Substitutions in an antibody Fv designed against a Flavobacterium nucleotidyltransferase domain-containing protein

The starting design was an antibody Fv whose heavy chain (HC) and light chain (LC) both lay against a nucleotidyltransferase domain-containing protein from Flavobacterium sp. All structures and effects on binding described here were computed by prediction, not measured in a laboratory.

Target sequence: MYTIKKLHTHIQNFLSELEVNNFVISRVVLFGSYAKGGVHENSDIDLAIWLKNYTDQQQDFLSKISAKFYPINAKFYDANETEEEDPFVGIIEQTGKELPIENIKKTTLWT

Starting design: VH: EVQLVESGGGLVQPGKSLKLSCEASGFTFSKIGMHWVRQAPGRGLESVAYISKDGSYTKYADAVKGRFTVSRDNAKNLLFLQMNILKSEDTAMYYCARHGKSGAYWGQGTMVTVSS VL: DIQMTQSPSSLPASLGDRVTINCQASQDLNKDVNWYQQKPGKAPKLLIYYTDYLFDGVPSRFSGSGSGRDSSFTISSLESEDIGSYYCQQSDLLPYTFGPGTKLEIK

A model of the two together, with the target as the first chain:
């Protein structure tokens, strides 16, 4: 169970690990129960993450990084792909909360 | 409107080759990966191949590795499946599908029959 | 590759019945499960994505649930137009693999 402060810190640590591994983050959206309510004891922290340098070859590596940050459940997207008609991306955009990525390296708490 | 149209199916003898095409329209083809999925008559759906948007990454089902090659021509909005050393168990309807976590966009299929 | 199983393989049911189809994977799918309906001679049609989200235009009698390796698909009250085959698919890891299918028949 994550308080808001612990939630933000855990997310910041994950995003920093992606940047340490040379991924260039374009956009991050928090979705699921932590975005819309209904958080329970076993809730995942659902993140959608757009990478400017995404490749399909990196899927296994991204999965291994994500596994270090349980209970984060990350979905990765190519920032250069057009997926606006994908219904899942639409749900993420309608129900999610955009996180300000400019603050990842500055350790600023998100509101 | 997203449209995917497969072609190139037909009757072919075992051991021979056939090349399927899929023409895409209604989206920016060069920015999205593509799938081939097949279905033998009276049987279930089976993933065959995946190709990334620039063609640099491919993934194949075990049953077709070494025999089938997926490719694309982004200038012409075409997806291809080169099928070599065809076997009777390759007889199926072959669909192309647009990549996505929610697979909403499929073609209507092209039939491949491998028979003596 | 992620292995997918599906039960039952054939499901005879009466109009108005509640029917449930189950799907199991060889590993955790992180809720990346889709459900398709297929009519004879037609391409598959997406019904449910991300375990429990209803695709646009799909009747509310269709629903999904699941976690981990296990997923289920339910029709709350079977209608005659629901005849066809149903497939689960994992979309967590390439290649995206399908369950073997369930043929739904009206008695």
């Amino acid at each position: 169970m994550y308080t808001i402060k612990k939630l933000h810190t855990h997310i910041q640590n994950f995003l920093s690990e992606l940047e340490v591994n040379n991924f260039v983050i374009s956009r991050v959206v928090l979705f699921g129960s932590y975005a819309k309510g209904g958080v329970h004891e076993n809730s995942d922290i659902d993140l959608a993450i757009w990478l400017k340098n995404y490749t399909d070859q990196q899927q296994d590596f991204l999965s291994k990084i994500s596994a270090k940050f349980y209970p984060i459940n990350a979905k990765f997207y190519d920032a250069n792909e057009t997926e606006e008609e994908d219904p899942f991306v639409g749900i993420i955009e309608q129900t999610g909360k955009e996180l300000p990525i400019e603050n990842i390296k500055k350790t600023t708490l998100w509101t | 409107e997203v449209q995917l149209v497969e072609s190139g199916g037909g009757l072919v003898q075992p051991g021979k080759s056939l090349k399927l095409s899929c023409e895409a329209s209604g989206f920016t083809f060069s920015k999205i990966g593509m799938h081939w999925v097949r279905q033998a008559p009276g049987r279930g759906l089976e993933s065959v191949a995946y190709i990334s948007k620039d063609g640099s990454y491919t993934k194949y089902a075990d049953a077709v590795k070494g025999r089938f090659t997926v490719s694309r021509d982004n200038a012409k909005n075409l997806l291809f499946l080169q099928m070599n050393i065809l076997k009777s168990e390759d007889t199926a309807m072959y669909y192309c599908a647009r990549h996505g976590k929610s697979g909403a966009y499929w073609g209507q299929g092209t039939m491949v029959t491998v028979s003596s | 590759d992620i292995q997918m199983t599906q039960s039952p393989s054939s499901l005879p049911a009466s109009l108005g019945d509640r029917v449930t189809i189950n799907c199991q994977a060889s590993q955790d799918l992180n809720k990346d499960v889709n459900w398709y309906q297929q009519k004879p001679g037609k391409a598959p049609k997406l019904l449910i994505y991300y375990t429990d989200y209803l695709f646009d235009g799909v009747p509310s009698r269709f629903s999904g649930s699941g976690s981990g390796r296990d997923s289920s698909f339910t029709i709350s009250s079977l209608e005659s137009e629901d005849i066809g085959s149903y497939y689960c698919q994992q979309s967590d890891l390439l290649p995206y693999t399908f369950g073997p299918g369930t043929k739904l028949e009206i008695k």

Numbering is sequential along each chain, and residues without an HC or LC prefix belong to the target. HC Y50 and HC Y57 rested on helical D56, HC K53 paired with D78, and HC S102 hydrogen-bonded to D86. LC Y49, LC Y50, LC Y53 and LC F55 covered a hydrophobic patch of F31, P87, F88 and I91, while LC K31 and LC D32 formed salt bridges with D46 and K75, respectively.

With HC I32->F in place in step 1, predicted binding fell. The CDR-H1 isoleucine had only grazed E81 and T82. The variant could not be placed reliably on the target, leaving the loss unexplained, and the starting design remained the incumbent, or best so far.

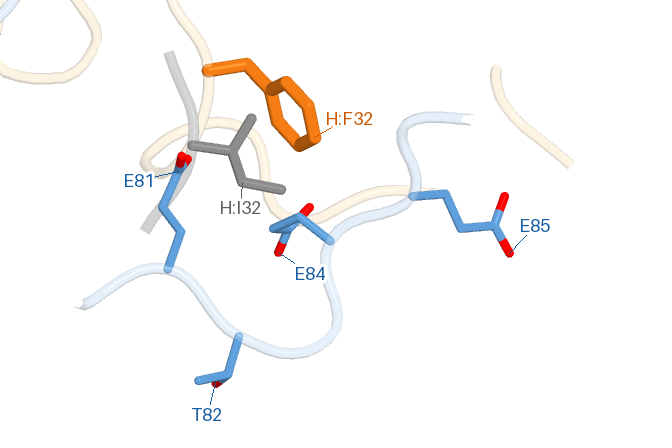
HC I32->F near E81, T82, E84 and E85, with the old side chain gray, the new one orange and target residues blue. Each close-up shows one of several predicted models, with close polar atoms joined by dashes; the text follows the consensus of the predictions, so the two can differ.

In step 2, the effect of HC Y57->N and HC R98->N was to reduce predicted target engagement. The CDR-H2 tyrosine had lain against D56 and Q57, whereas the CDR-H3 arginine had merely brushed E85 and D86. No dependable binding geometry emerged. Losing the ring's packing surface may have mattered, but the substitutions could not be separated.

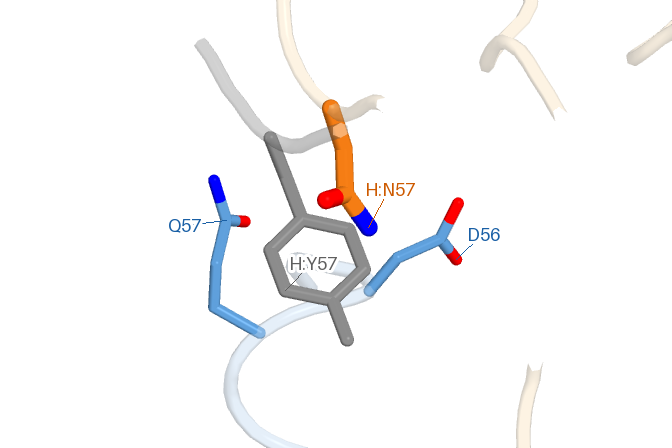
HC Y57->N beside D56 and Q57.

In step 3, LC N30->Q and LC L94->T raised predicted binding. In CDR-L1, the longer glutamine kept the backbone hydrogen bond to K75 and added packing against N73. In CDR-L3, leucine had simply rested on Q59, whereas threonine also hydrogen-bonded to it through both backbone and side chain, plausibly a better match for an amide. The pair was carried forward.

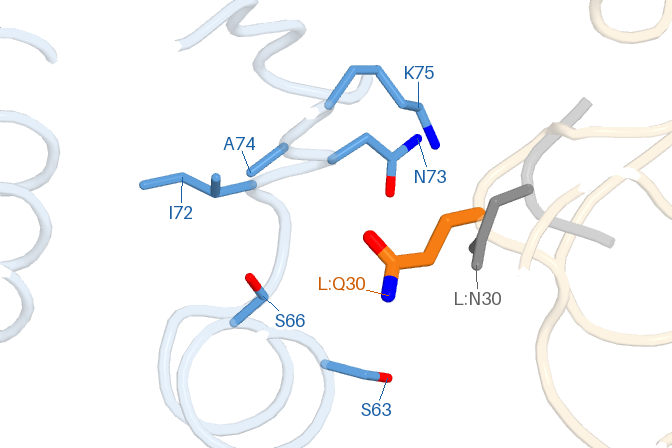
LC N30->Q among S63, S66, N73 and K75.

Following HC G100->P in step 4, the complex showed greatly improved predicted binding. The CDR-H3 glycine had scarcely reached D86, and proline made no lasting contact, so its ring may have acted by restricting the loop's backbone. Elsewhere, HC I32 met E85, HC Y57 hydrogen-bonded to D60 and LC Q30 met S66, although HC Y50 released D56. This variant became the incumbent.

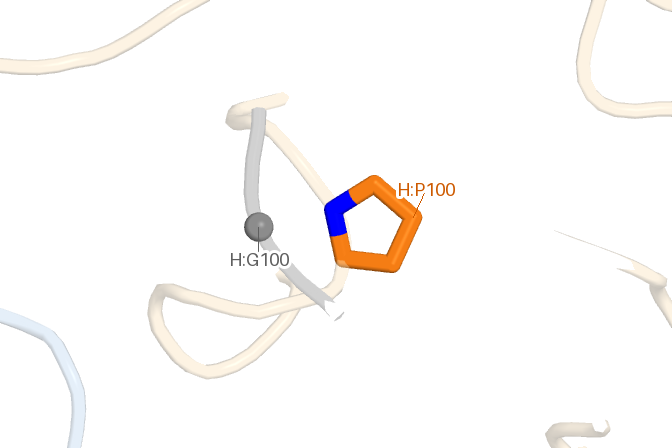
HC G100->P, with the old binder overlaid on the new pose and no target residue near enough to draw.

In step 5, HC K53->L, HC S56->R and LC D92->T yielded a binder expected to grip far less firmly than the incumbent. The CDR-H2 leucine retained lysine's contacts with D56 but could not replace its salt bridges to D78 and E81. Arginine, like serine, only skimmed Q57, and threonine bonded to S63 through its backbone where aspartate had used its side chain. The LC D32 bridge to K75 also broke, suggesting a cumulative loss of charge pairing.

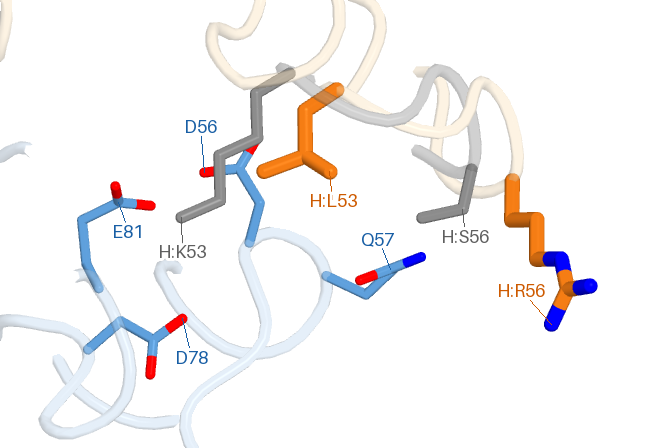
HC K53->L and HC S56->R with D56, Q57, D78 and E81.

With HC Y50->F and LC D92->L in place in step 6, modelled binding fell sharply. The CDR-H2 tyrosine had been in marginal contact with Q59, and phenylalanine found no steady partner. In CDR-L3, leucine leaned on S63 in place of aspartate's hydrogen bond. LC Q30 also lost its bond to the A74 backbone and LC K31 its bridge to D44, so a loosened polar network may have contributed.

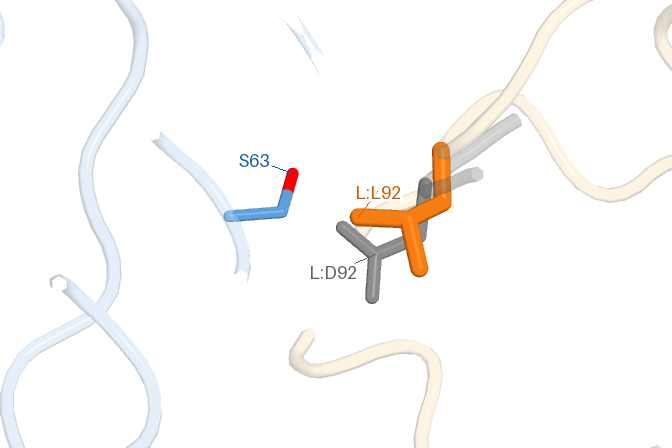
LC D92->L beside S63.

In step 7, the effect of HC I32->L, LC Y49->D and LC T94->Q was a large reduction in predicted engagement. Isoleucine had packed against E85, the framework tyrosine had covered F88, and threonine had hydrogen-bonded to D60. The variant's position on the target was uncertain. A carboxylate would be a poor neighbor for F88, though any of the substitutions could have been responsible.

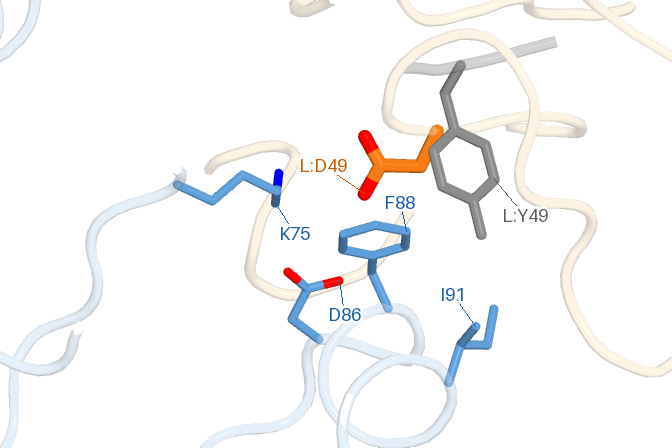
LC Y49->D near K75, D86, F88 and I91.

In step 8, HC K31->L and HC Y57->K lowered predicted binding substantially. The first removed a CDR-H1 charge that had paired with E84, and the second a tyrosine that had rested on Q57 and hydrogen-bonded to D60. Either loss could have been costly, and no reliable complex was obtained to distinguish them.

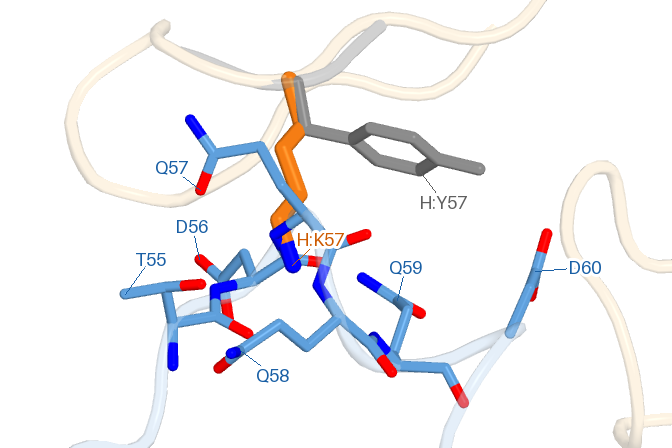
HC Y57->K near D56, Q57 and D60, with the variant overlaid on the earlier design's pose.

Following HC Y50->K and HC S56->G in step 9, the complex showed impaired predicted binding. Lysine hydrogen-bonded to Q59, which tyrosine had only grazed, and glycine stayed as peripheral to Q57 as serine had been. However, HC Y57 lost its bond to D60 and LC Q30 its bond to the A74 backbone, perhaps outweighing the gains.

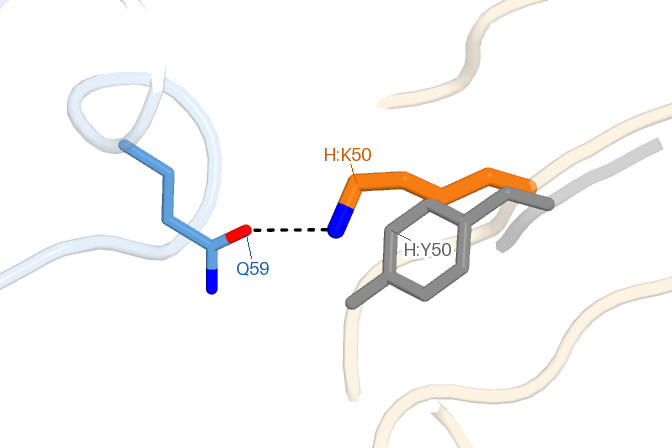
HC Y50->K beside Q59.

In step 10, HC F27->I, HC K53->R and LC Y49->H yielded a binder predicted to grip about as firmly as the incumbent, which was retained. Isoleucine gave up only a faint contact with E85. Arginine bridged to D56 and E81 where lysine had bridged to D78 and E81, and histidine lay on F88 as tyrosine had. Preserving a positive charge and a flat ring probably limited the disturbance.

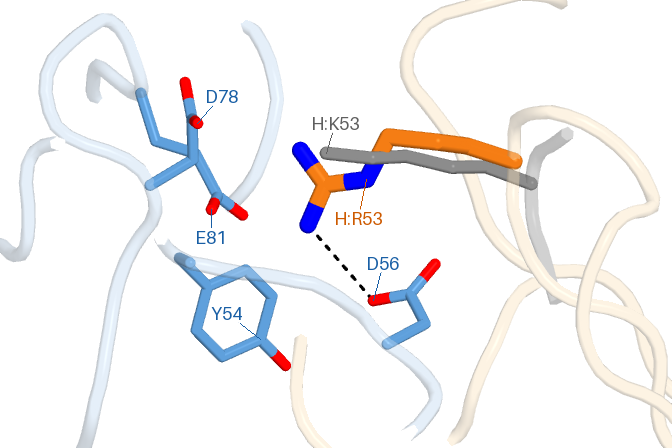
HC K53->R with Y54, D56, D78 and E81.

With LC D32->K and LC D92->L in place in step 11, computed binding fell. The charge reversal in CDR-L1 abolished the salt bridge with K75, and the new lysine bonded to the A74 backbone instead. Leucine packed against S63 and bonded to it only through the backbone. Removing the counter-charge for K75 was a plausible cause, though not an isolated one.

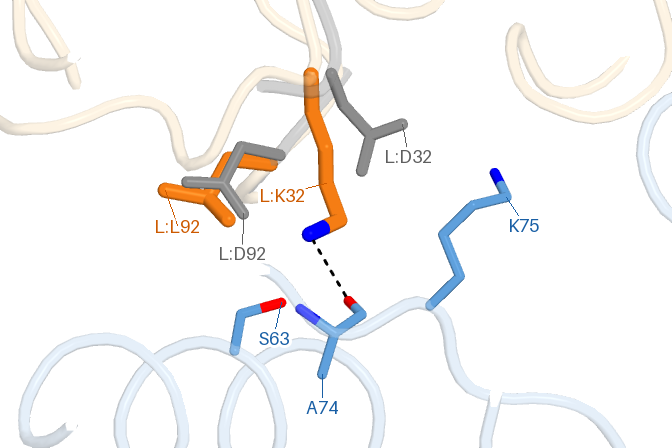
LC D92->L and LC D32->K with S63, A74 and K75.

In step 12, the effect of LC Y53->V was reduced predicted engagement. The CDR-L2 tyrosine had spanned F88 and I91, whereas valine reached only F88. Hydrophobic character alone therefore seemed insufficient when the side chain was too short to cover the patch.

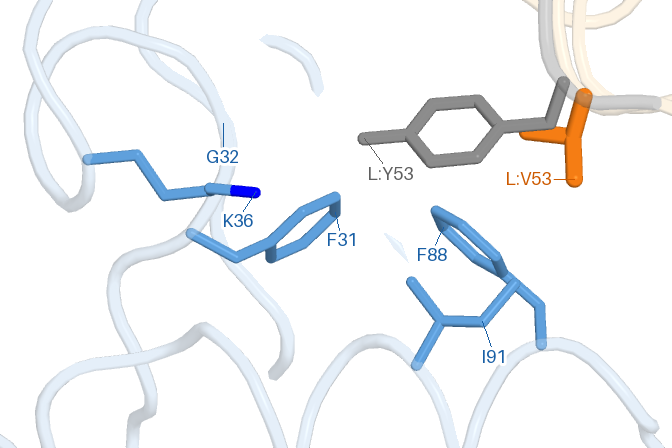
LC Y53->V near F31, K36, F88 and I91.

In step 13, LC Y53->Q lowered predicted binding. Glutamine likewise kept the contact with F88 and lost that with I91. Since neither a compact nonpolar side chain nor a longer polar one matched tyrosine, the broad aromatic face was probably what suited this site.

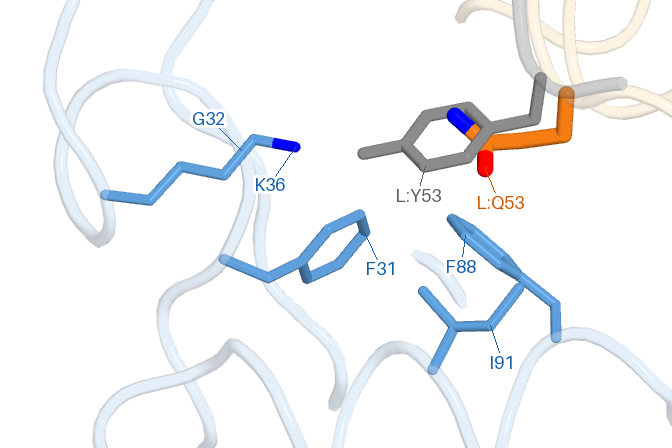
LC Y53->Q near F31, K36, F88 and I91.

Following HC I32->P, HC Y50->F and LC P95->L in step 14, the complex showed improved predicted binding. The binder shifted on the target, and phenylalanine packed against D56 where tyrosine had brushed Q59. The new proline gave up isoleucine's contact with E85, but neighboring HC K31 now packed and paired with that glutamate, and HC K59 bridged to D60. HC K53 and HC R98 lost their bridges to E81 and E85, respectively. Neither residue at LC position 95 held a steady contact. As HC Y50->F had also featured in the decline at step 6, the gain probably depended on the combination, which became the incumbent.

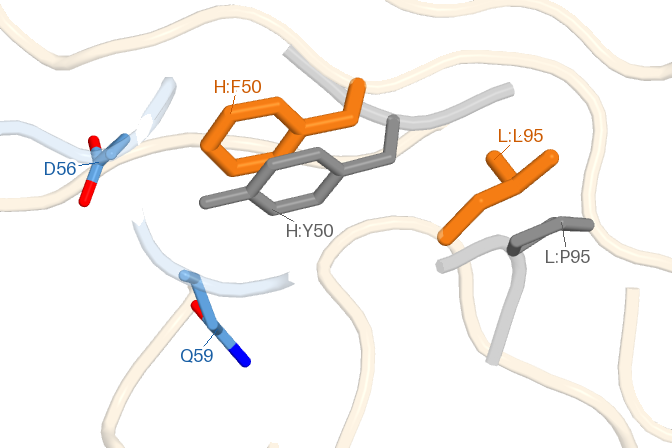
HC Y50->F and LC P95->L with D56 and Q59.

In step 15, HC Y57->K yielded a binder expected to grip much less firmly. Tyrosine had lain across D56 and Q57, while lysine made no lasting contact despite the acidic residues on that helix. In keeping with steps 2 and 8, the site appeared to favor a ring to pack against, for which a complementary charge was no substitute.

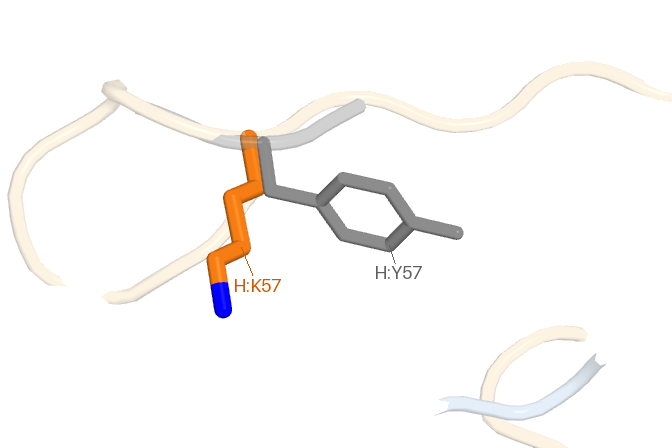
HC Y57->K, with the old binder overlaid on the new pose and no target residue near enough to draw.

With HC P32->F, HC K101->H and LC D92->L in place in step 16, predicted binding stayed about level, and the incumbent stood. Phenylalanine reached E85, which proline had not. The CDR-H3 lysine had packed against Y77, paired with E81 and bonded to K75 through its backbone, whereas histidine hydrogen-bonded to K75 and lay against K75 and D86. Leucine kept the backbone bond to Q59 and traded the S63 hydrogen bond for packing. Gains and losses may have cancelled.

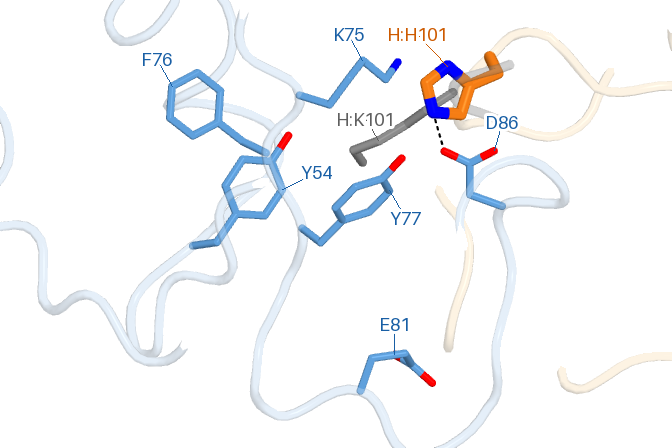
HC K101->H among K75, Y77, E81 and D86.

In step 17, HC K101->L lowered modelled binding. Leucine retained none of lysine's contacts with K75, Y77 and E81, and renewed salt bridges from HC K53 to D78 and E81 did not make up the difference. A purely nonpolar side chain seemed poorly matched to these charged surroundings.

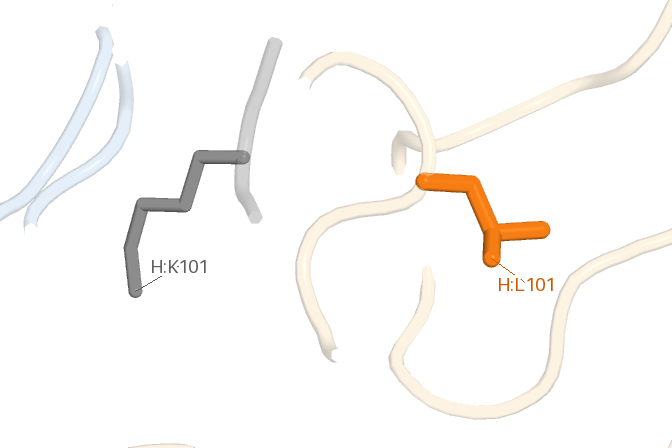
HC K101->L, with the old binder overlaid on the new pose and no target residue near enough to draw.

Following HC K101->N, LC Q30->M and LC Y50->F in step 18, the complex showed severely impaired predicted binding. Asparagine hydrogen-bonded to K75 but lost lysine's hold on Y77 and E81. Methionine rested on S66 and A67 without glutamine's hydrogen bonds to S63 and S66. In CDR-L2, phenylalanine still covered F31, K75 and F88 but, lacking the hydroxyl, lost D46. Each substitution removed polar contacts, and the costs probably accumulated.

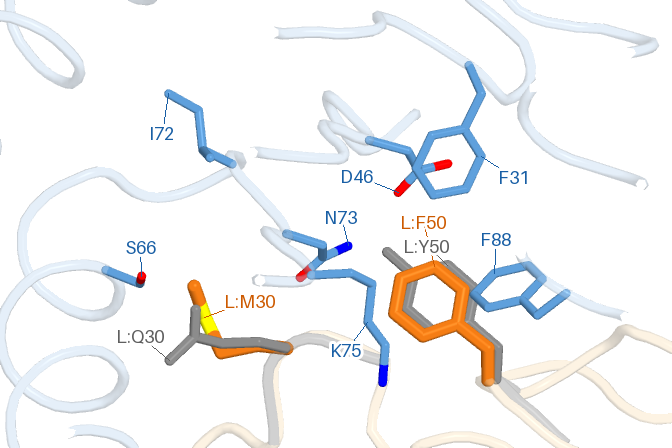
LC Q30->M and LC Y50->F with F31, D46, S66, N73, K75 and F88.

The best design overall was that of step 14, with a confidently modelled interface and far better predicted binding than the start. It carried HC I32->P, HC Y50->F, HC G100->P, LC N30->Q, LC L94->T and LC P95->L.

Final design: VH: EVQLVESGGGLVQPGKSLKLSCEASGFTFSKPGMHWVRQAPGRGLESVAFISKDGSYTKYADAVKGRFTVSRDNAKNLLFLQMNILKSEDTAMYYCARHPKSGAYWGQGTMVTVSS VL: DIQMTQSPSSLPASLGDRVTINCQASQDLQKDVNWYQQKPGKAPKLLIYYTDYLFDGVPSRFSGSGSGRDSSFTISSLESEDIGSYYCQQSDLTLYTFGPGTKLEIK

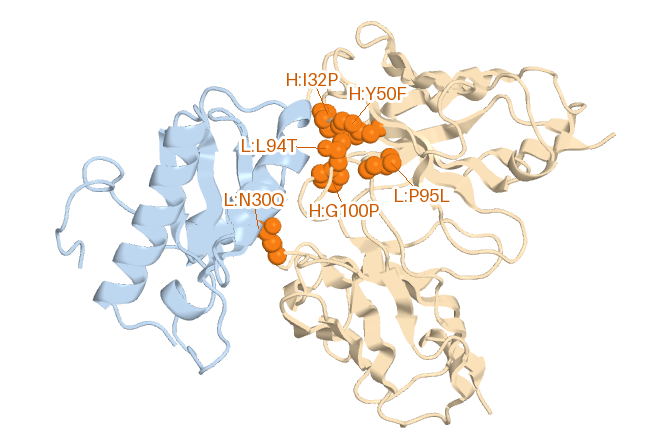
The final complex, with the target pale blue, the binder pale orange and side chains that differ from the start as orange spheres.

The predictions most clearly favored tyrosines at HC 57, against D56 and Q57, and at LC 53, across F88 and I91, together with proline at HC 100, presumably to shape CDR-H3. At HC 101 they favored lysine, reaching Y77 and E81, over leucine. Each preference was supported by a substitution made alone.

Evidence for the rest of the interface came from combined substitutions and modelled contacts. It favored rings at LC 49 and LC 50 over F88, with the LC Y50 hydroxyl directed at D46, and hydrogen-bonding side chains at LC 30, LC 92 and LC 94 along the helix bearing D60, S63 and S66. It also favored matched charges: HC K31 with E84 and E85, HC K59 with D60, LC K31 with D46, and LC D32 with K75. Choices at HC 32, HC 50 and LC 92 depended on the accompanying changes. The predictions argued against replacing the rings at HC 57 and LC 53 with nonaromatic side chains and, less directly, against placing an acid beside F88, reversing the charge opposite K75, or stripping out several polar contacts at once.